The target is RNA polymerase subunit sigma-24 from Actinomycetes.

Target sequence: MTPVPRQAGIVRDFKVALEAGDVEALVSLLDPGVTAIADGGGQVSTTLRPIEGAERGARSLLLLQDRLKDLTILERTINGQPGLIAQQDGVTVSVYAFEVAGDRITRIWAVRNPEKLRPWTTG

Starting binder sequence: SNSGNEQSFPAEVLEDMARQGEYSEKEVRMVVRFIFMSNSKEEVLKYLLSLEKVYGKKNPEFFKLLFKIYEEVKKEQ

Folding the sequences together gives this model.
């Protein structure tokens, strides 16, 4: 009976692992079949495959962490579910939504599209 | 027209670099290697050419570096 509280704990552990750059901790939270995709408002149609798998998923998220310094990651409710926002200099630059099954994350959706971020940057 | 496209995280990072003109050779190489993990050289090249079509006039030096790195990483495969 604790799907939402368990999801919140998983998302919190993900935040901690991401902040620490801890590949092993991230992998332990991810389903072997996890998918991770981003919506950045880009102008180029992709012909590339989504990142699939816990190891590749974890490492792809850390590519962004290494590039984007000084992020503050906060727990927030996203579409009625536990999720995260990332802020740079007080401005929300990404919103993370998660699908969870059992005790593992099965999908990560990162919204970085400025038009879709507006509710999170002006409030 | 295009309101936004879903992409893998490494592809999103490449488009951001191409658009902003902010990157290092180390970063570009790491992202290109990552893309090769899940995509053929033909798929990678097609995507890089699509990026150049949109951003090539804006940040031409990025694409000079990007294609150099593409060729180098392709040889590692």

All structures and binding outcomes here are computed from modelled interfaces, not measured.

## Variant 1: M37E

Per the model, M37E probably boosts affinity by a large margin. In the binder's helix 2, M37 offers only a backbone hydrogen bond to target R56. The glutamate lies against R56 and forms a salt bridge with target R59, so the likely benefit is a negative charge placed between neighbouring arginines. M37E is carried forward.

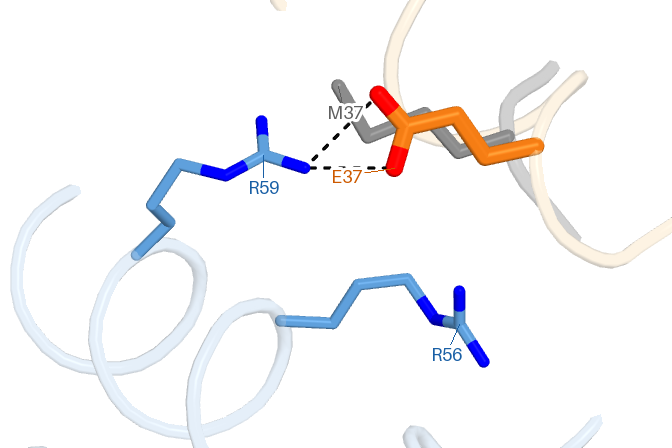
M37E beside target R56 and R59, with the old side chain gray, the new one orange and target residues blue. Only one of the repeated predictions is pictured each time, with dashes for its possible hydrogen bonds; some don't hold up in repeat predictions, and the text doesn't count them.

## Variant 2: S3K, F9P and Q20T

With S3K, F9P and Q20T, the predicted grip on the target tightens. Loop position 3 has no stable contact either way, and position 20 in helix 1 still only grazes target R67. Earlier in that helix, P9 keeps the phenylalanine's contacts with target A36, S60 and L64, gives up I37, A38, L61 and A110, and adds I51. Proline often suits the start of a helix and may help here, but its effect is not isolated. All three mutations are kept.

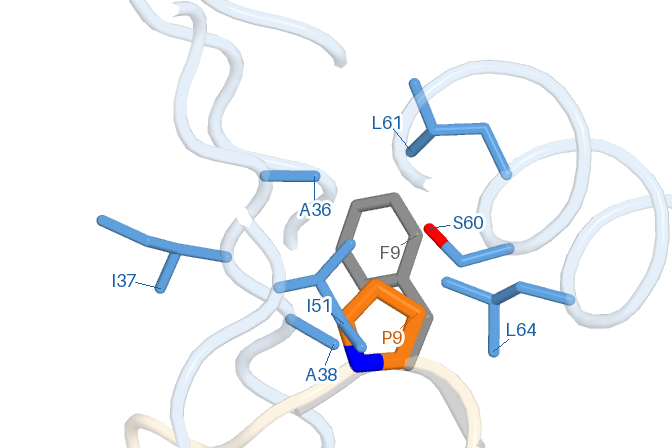
F9P with target A36, I37, A38, I51, S60, L61 and L64.

## Variant 3: N5D and K46M

For N5D with K46M, the computed binding call is about level with the best design so far. Loop residue D5 gains a salt bridge to target K116 that asparagine lacked, but sits near the like charge of target D39. In helix 3, M46 loses most of the lysine's contact with target T47. Gains and costs may cancel, and neither mutation is kept.

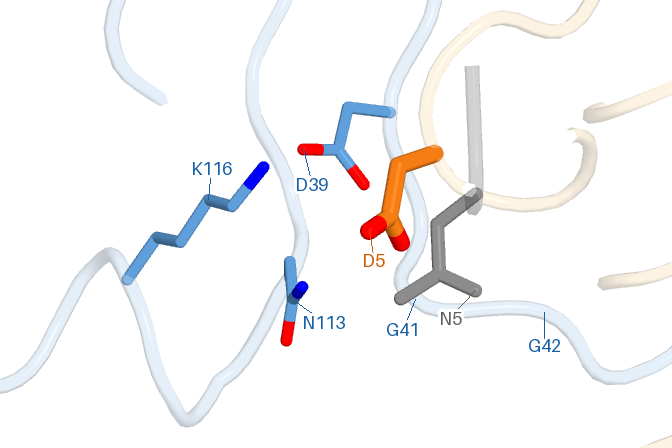
N5D with target D39, G41, G42, N113 and K116.

## Variant 4: F34D and E37W

Taken together, F34D and E37W are predicted to reduce binding sharply. F34 in helix 2 rests against target I51, R56, R59, S60 and L63, whereas aspartate makes only a salt bridge to R59. W37 touches target R56 but loses the glutamate's salt bridges to R56 and R59. Lost packing and lost charge pairing could both contribute, and the pair is dropped.

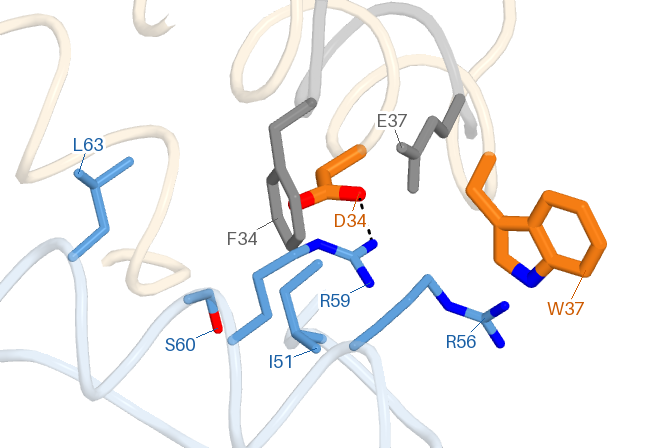
F34D and E37W with target I51, R56, R59, S60 and L63.

## Variant 5: F34Q, I35R and Y47M

If F34Q, I35R and Y47M are introduced, the expected result is severely impaired binding. Besides the F34 ring, they replace I35 in helix 2, which touches target L48, and Y47 in helix 3, which covers target V44, T46 and L48. The model cannot place this binder reliably, so the new contacts are unknown and lost hydrophobic packing is only a plausible cause. None is kept.

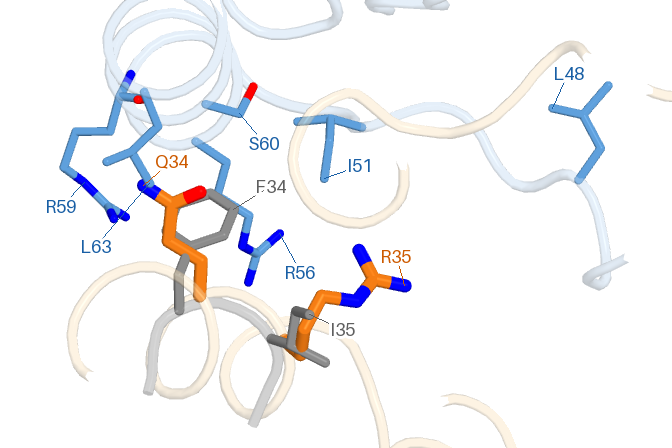
F34Q and I35R with target L48, I51, R56, R59, S60 and L63.

## Variant 6: E12M

According to the model, E12M probably leaves affinity much as it is. In helix 1, E12 touches target A38 and L64 and pairs with R112. Methionine trades that salt bridge for broader contact that takes in target D39, G40 and R112, while binder D16 also loses its bridge to R112. Packing may offset the lost charge pairing. E12 stays.

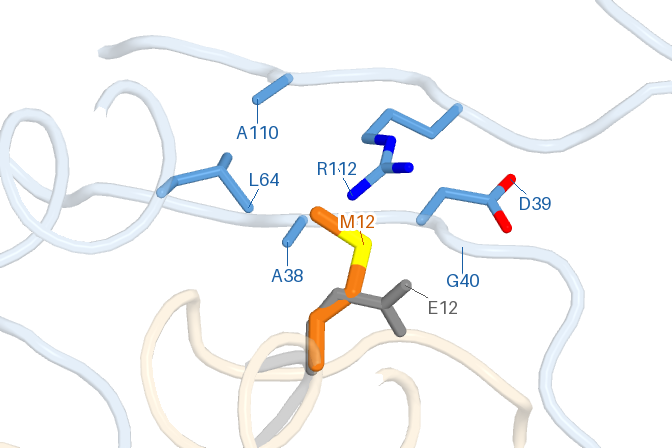
E12M with target A38, D39, G40, L64, A110 and R112.

## Variant 7: F34Y

The modelled grip of the F34Y variant loosens. Tyrosine touches the same target residues as phenylalanine and hydrogen-bonds to the backbone of target R56, while binder P9 loses contact with target I51. These small shifts do not clearly explain the result, though the hydroxyl may be costly to bury. F34 stays.

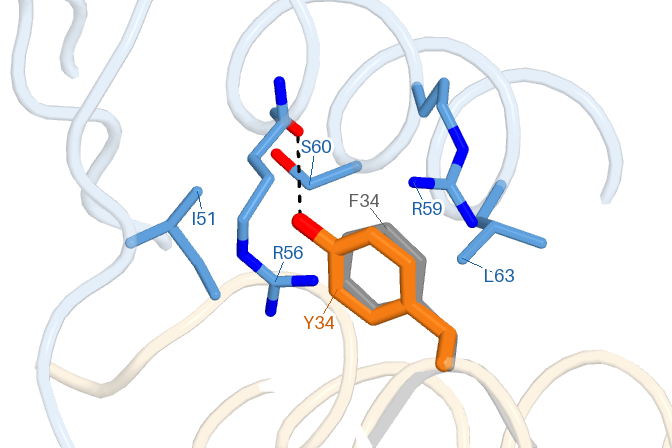
F34Y with target I51, R56, R59, S60 and L63.

## Variant 8: D16G and T20N

For D16G with T20N, predicted binding is essentially unchanged from the best design so far. Glycine removes the salt bridges from D16 in helix 1 to target R67 and R112, and binder E12 loses its bridge to R112 too. Position 20 still only brushes target R67. These charge pairs seem to add little, perhaps because water competes for them. Neither mutation is kept.

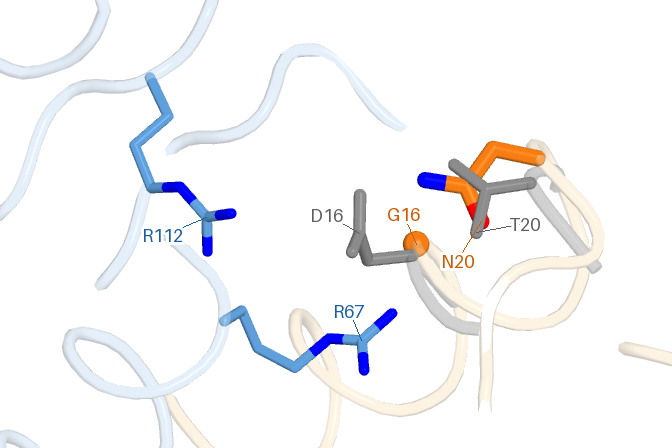
D16G and T20N with target R67 and R112.

## Variant 9: T20Q and S38D

Next come T20Q and S38D, which are predicted to enhance binding. Restoring Q20 removes a marginal contact with target R67. At the end of helix 2, D38 replaces the serine's hydrogen bond to target R56 with a salt bridge. More negative charge beside that arginine is the likelier explanation, although the mutations are not tested separately. Both are carried forward.

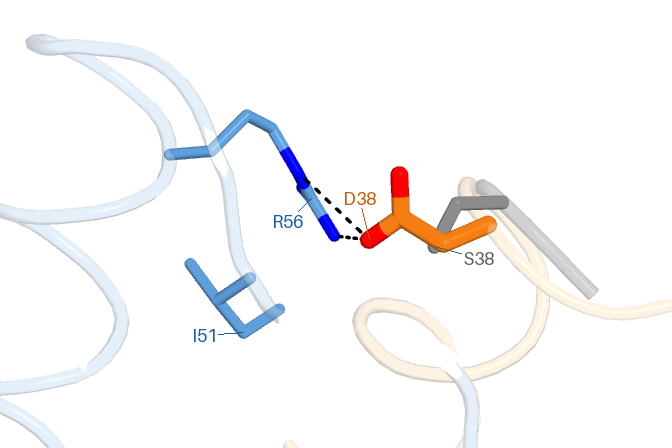
S38D with target I51 and R56.

## Variant 10: F34L

If F34L is introduced, the model expects a large impairment in binding. Leucine reaches only target S60, giving up the ring's contacts with I51, R56, R59 and L63. As a lone mutation, it suggests that hydrophobicity is not enough here and that the site needs the breadth of an aromatic ring. F34 stays.

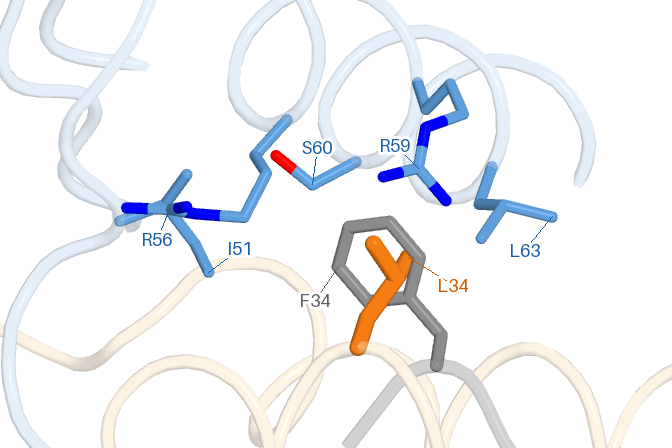
F34L with target I51, R56, R59, S60 and L63.

## Variant 11: G4Q

Per the model, G4Q probably does not alter affinity appreciably. Position 4 lies in the binder's N-terminal loop, where neither glycine nor glutamine makes a lasting contact with the target. The added side chain appears to have nothing to engage and is not kept.

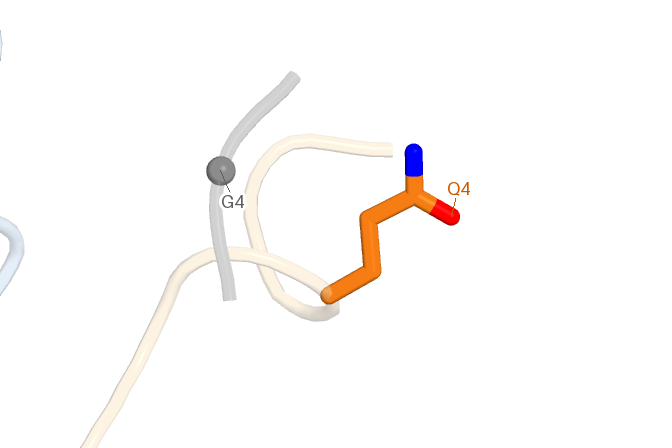
G4Q, with the old binder laid onto the new pose and no target residue near enough to draw.

## Variant 12: E6Y and Q7Y

With E6Y and Q7Y in the N-terminal loop, the computed grip loosens. Position 6 moves from target I37 to P50. Y7 shifts the glutamine's backbone pairing from target A38 to A36 and reaches I37, Y96 and A110, but loses hydrogen bonds to the V44 and T46 backbones. Binder P9 meanwhile loses target A36, I37 and I51, so the new packing may displace more useful contacts. Both mutations are dropped.

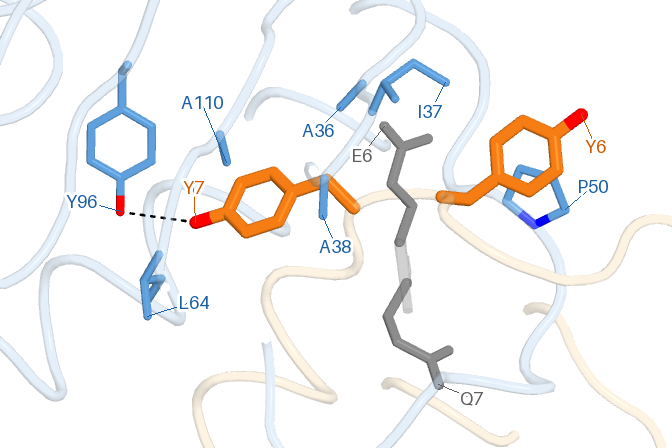
Q7Y and E6Y with target A36, I37, A38, P50, Y96 and A110.

## Variant 13: S8V and D16H

For S8V with D16H, the model calls binding weaker than in the best design so far. Loop residue S8 only skims the target, whereas valine settles against target P50. H16 touches target R112 but loses the salt bridges to R67 and R112. Losing those was tolerated in variant 8, so the withdrawal of binder P9 and E12 from target L64 may matter more. Neither mutation is kept.

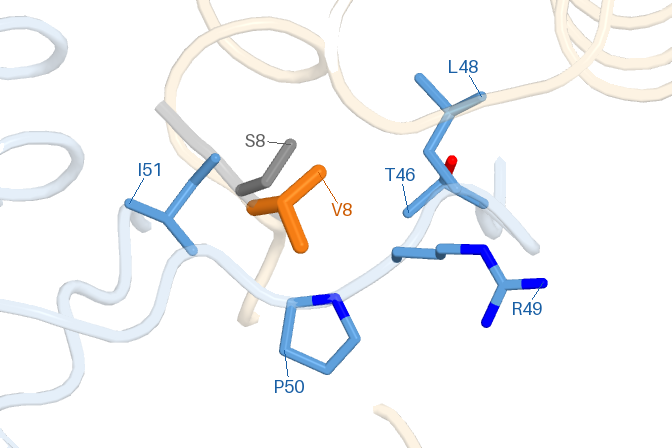
S8V with target T46, L48, R49, P50 and I51.

## Variant 14: E37W

Examined alone, E37W is predicted to reduce binding greatly. Tryptophan still lies against target R56 but cannot form the glutamate's salt bridges to R56 and R59. With methionine also far behind glutamate, this position appears to need negative charge more than bulk. E37 stays.

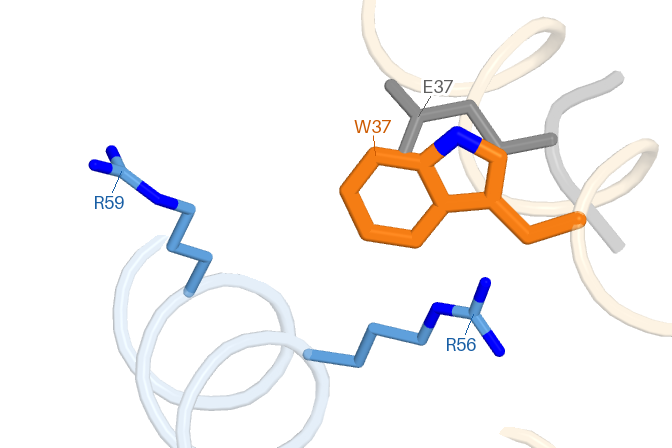
E37W with target R56 and R59.

## Variant 15: F34D and I35W

If F34D and I35W are introduced, the predicted verdict is much weaker binding. D34 forms a salt bridge with target R56 but gives up the ring's broad packing, while W35 touches target L48 just as isoleucine does. Even beside arginines, an acid seems a poor substitute for the ring, though W35 may share the blame. Both are dropped.

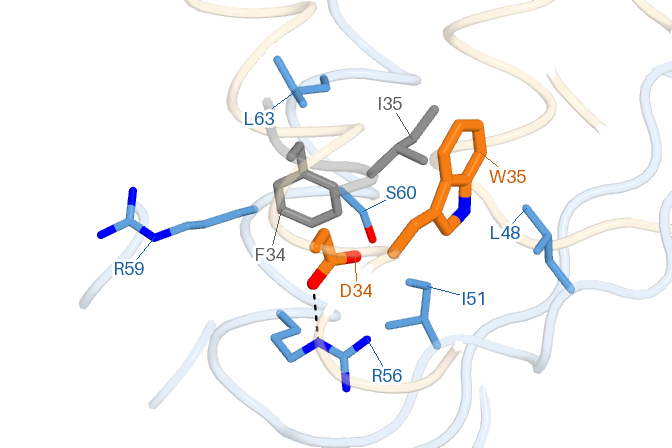
F34D and I35W with target L48, I51, R56, R59, S60 and L63.

## Variant 16: N5E and P9F

According to the model, N5E with P9F probably lowers affinity substantially. E5 gains a backbone hydrogen bond to target G40, where asparagine made only glancing contacts nearby. F9 regains target A38, L61 and A110 but loses I51, and binder E15 loses target G42 and Q43. The larger residue may unseat helix 1, which fits variant 2, although neither comparison isolates position 9. Neither mutation is kept.

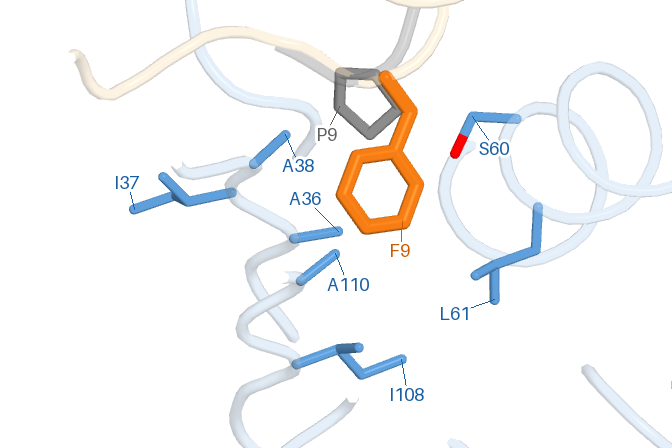
P9F with target A36, I37, A38, S60, L61 and A110.

## Variant 17: S8M and F34E

With S8M and F34E, the modelled grip loosens markedly. M8 turns the serine's light touch into packing against target L48, P50 and I51. E34 pairs with target R56 but loses the aromatic contacts, and binder E37 loses its own bridge to R56, perhaps through competition. Any gain in the loop appears too small to cover the missing ring. Both are dropped.

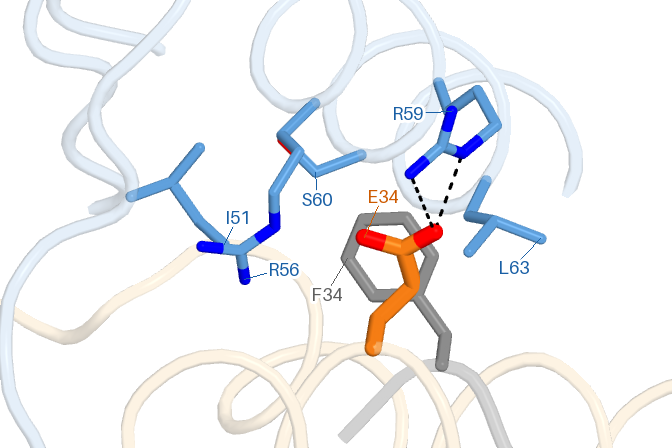
F34E with target I51, R56, R59, S60 and L63.

## Variant 18: Q7Y, P9Y and E12Q

For Q7Y, P9Y and E12Q, the computed call is far weaker binding than in the best design so far. Y7 loses the glutamine's hydrogen bonds to the target backbone and only grazes target R49, P50 and I51. Y9 touches target A38 and S60 but loses the proline's hold on A36, I37, I51 and L64, and Q12 keeps A38 but loses L64. The loop and helix 1 seem to fit less well, with no single mutation identifiable as the cause. None is kept.

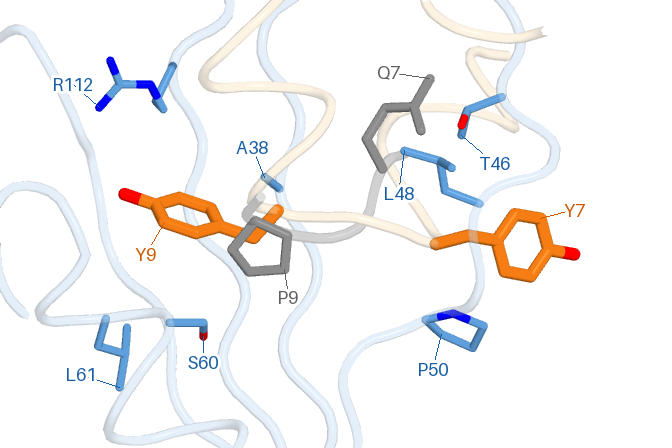
P9Y and Q7Y with target A38, T46, L48, P50, S60, L61 and R112.

## The resulting design

The best design overall is variant 9, which differs from the start by S3K, F9P, M37E and S38D. It is predicted to bind far better than the start, and its interface is modelled with confidence.

Final binder sequence: SNKGNEQSPPAEVLEDMARQGEYSEKEVRMVVRFIFEDNSKEEVLKYLLSLEKVYGKKNPEFFKLLFKIYEEVKKEQ

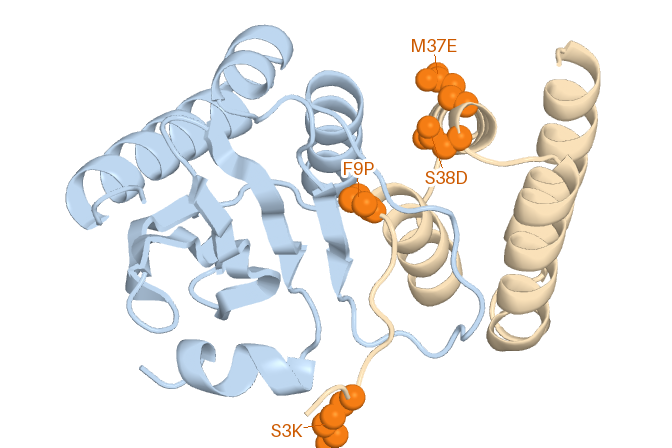
The final complex, with the target pale blue, the binder pale orange and side chains that differ from the start as orange spheres.

The predictions most clearly favor a helix 2 that combines a ring with nearby acids. Binder position 34 wants phenylalanine, spread across target I51, R56, R59, S60 and L63, and position 37 wants glutamate, paired with target R56 and R59. Single mutations support both choices. Aspartate at 38, facing target R56, and a compact proline at 9, against target A36, I51, S60 and L64, are also favored, though only on evidence from combined mutations.

Binder Q7 hydrogen-bonds to the target backbone, while I35 and Y47 cover the target loop around V44 to L48. They are sensible to preserve, but none is tested alone. Binder positions 4, 5, 12, 16, 20 and 46 each tolerate at least one substitution with little predicted change.

The predictions disfavor leucine, tyrosine or an acid at binder position 34, and methionine or tryptophan at 37. Variants with aromatic residues at 7 or 9 also fare worse. An added salt bridge or extra packing is unlikely to help if it costs the F34 ring or disturbs the fit around P9.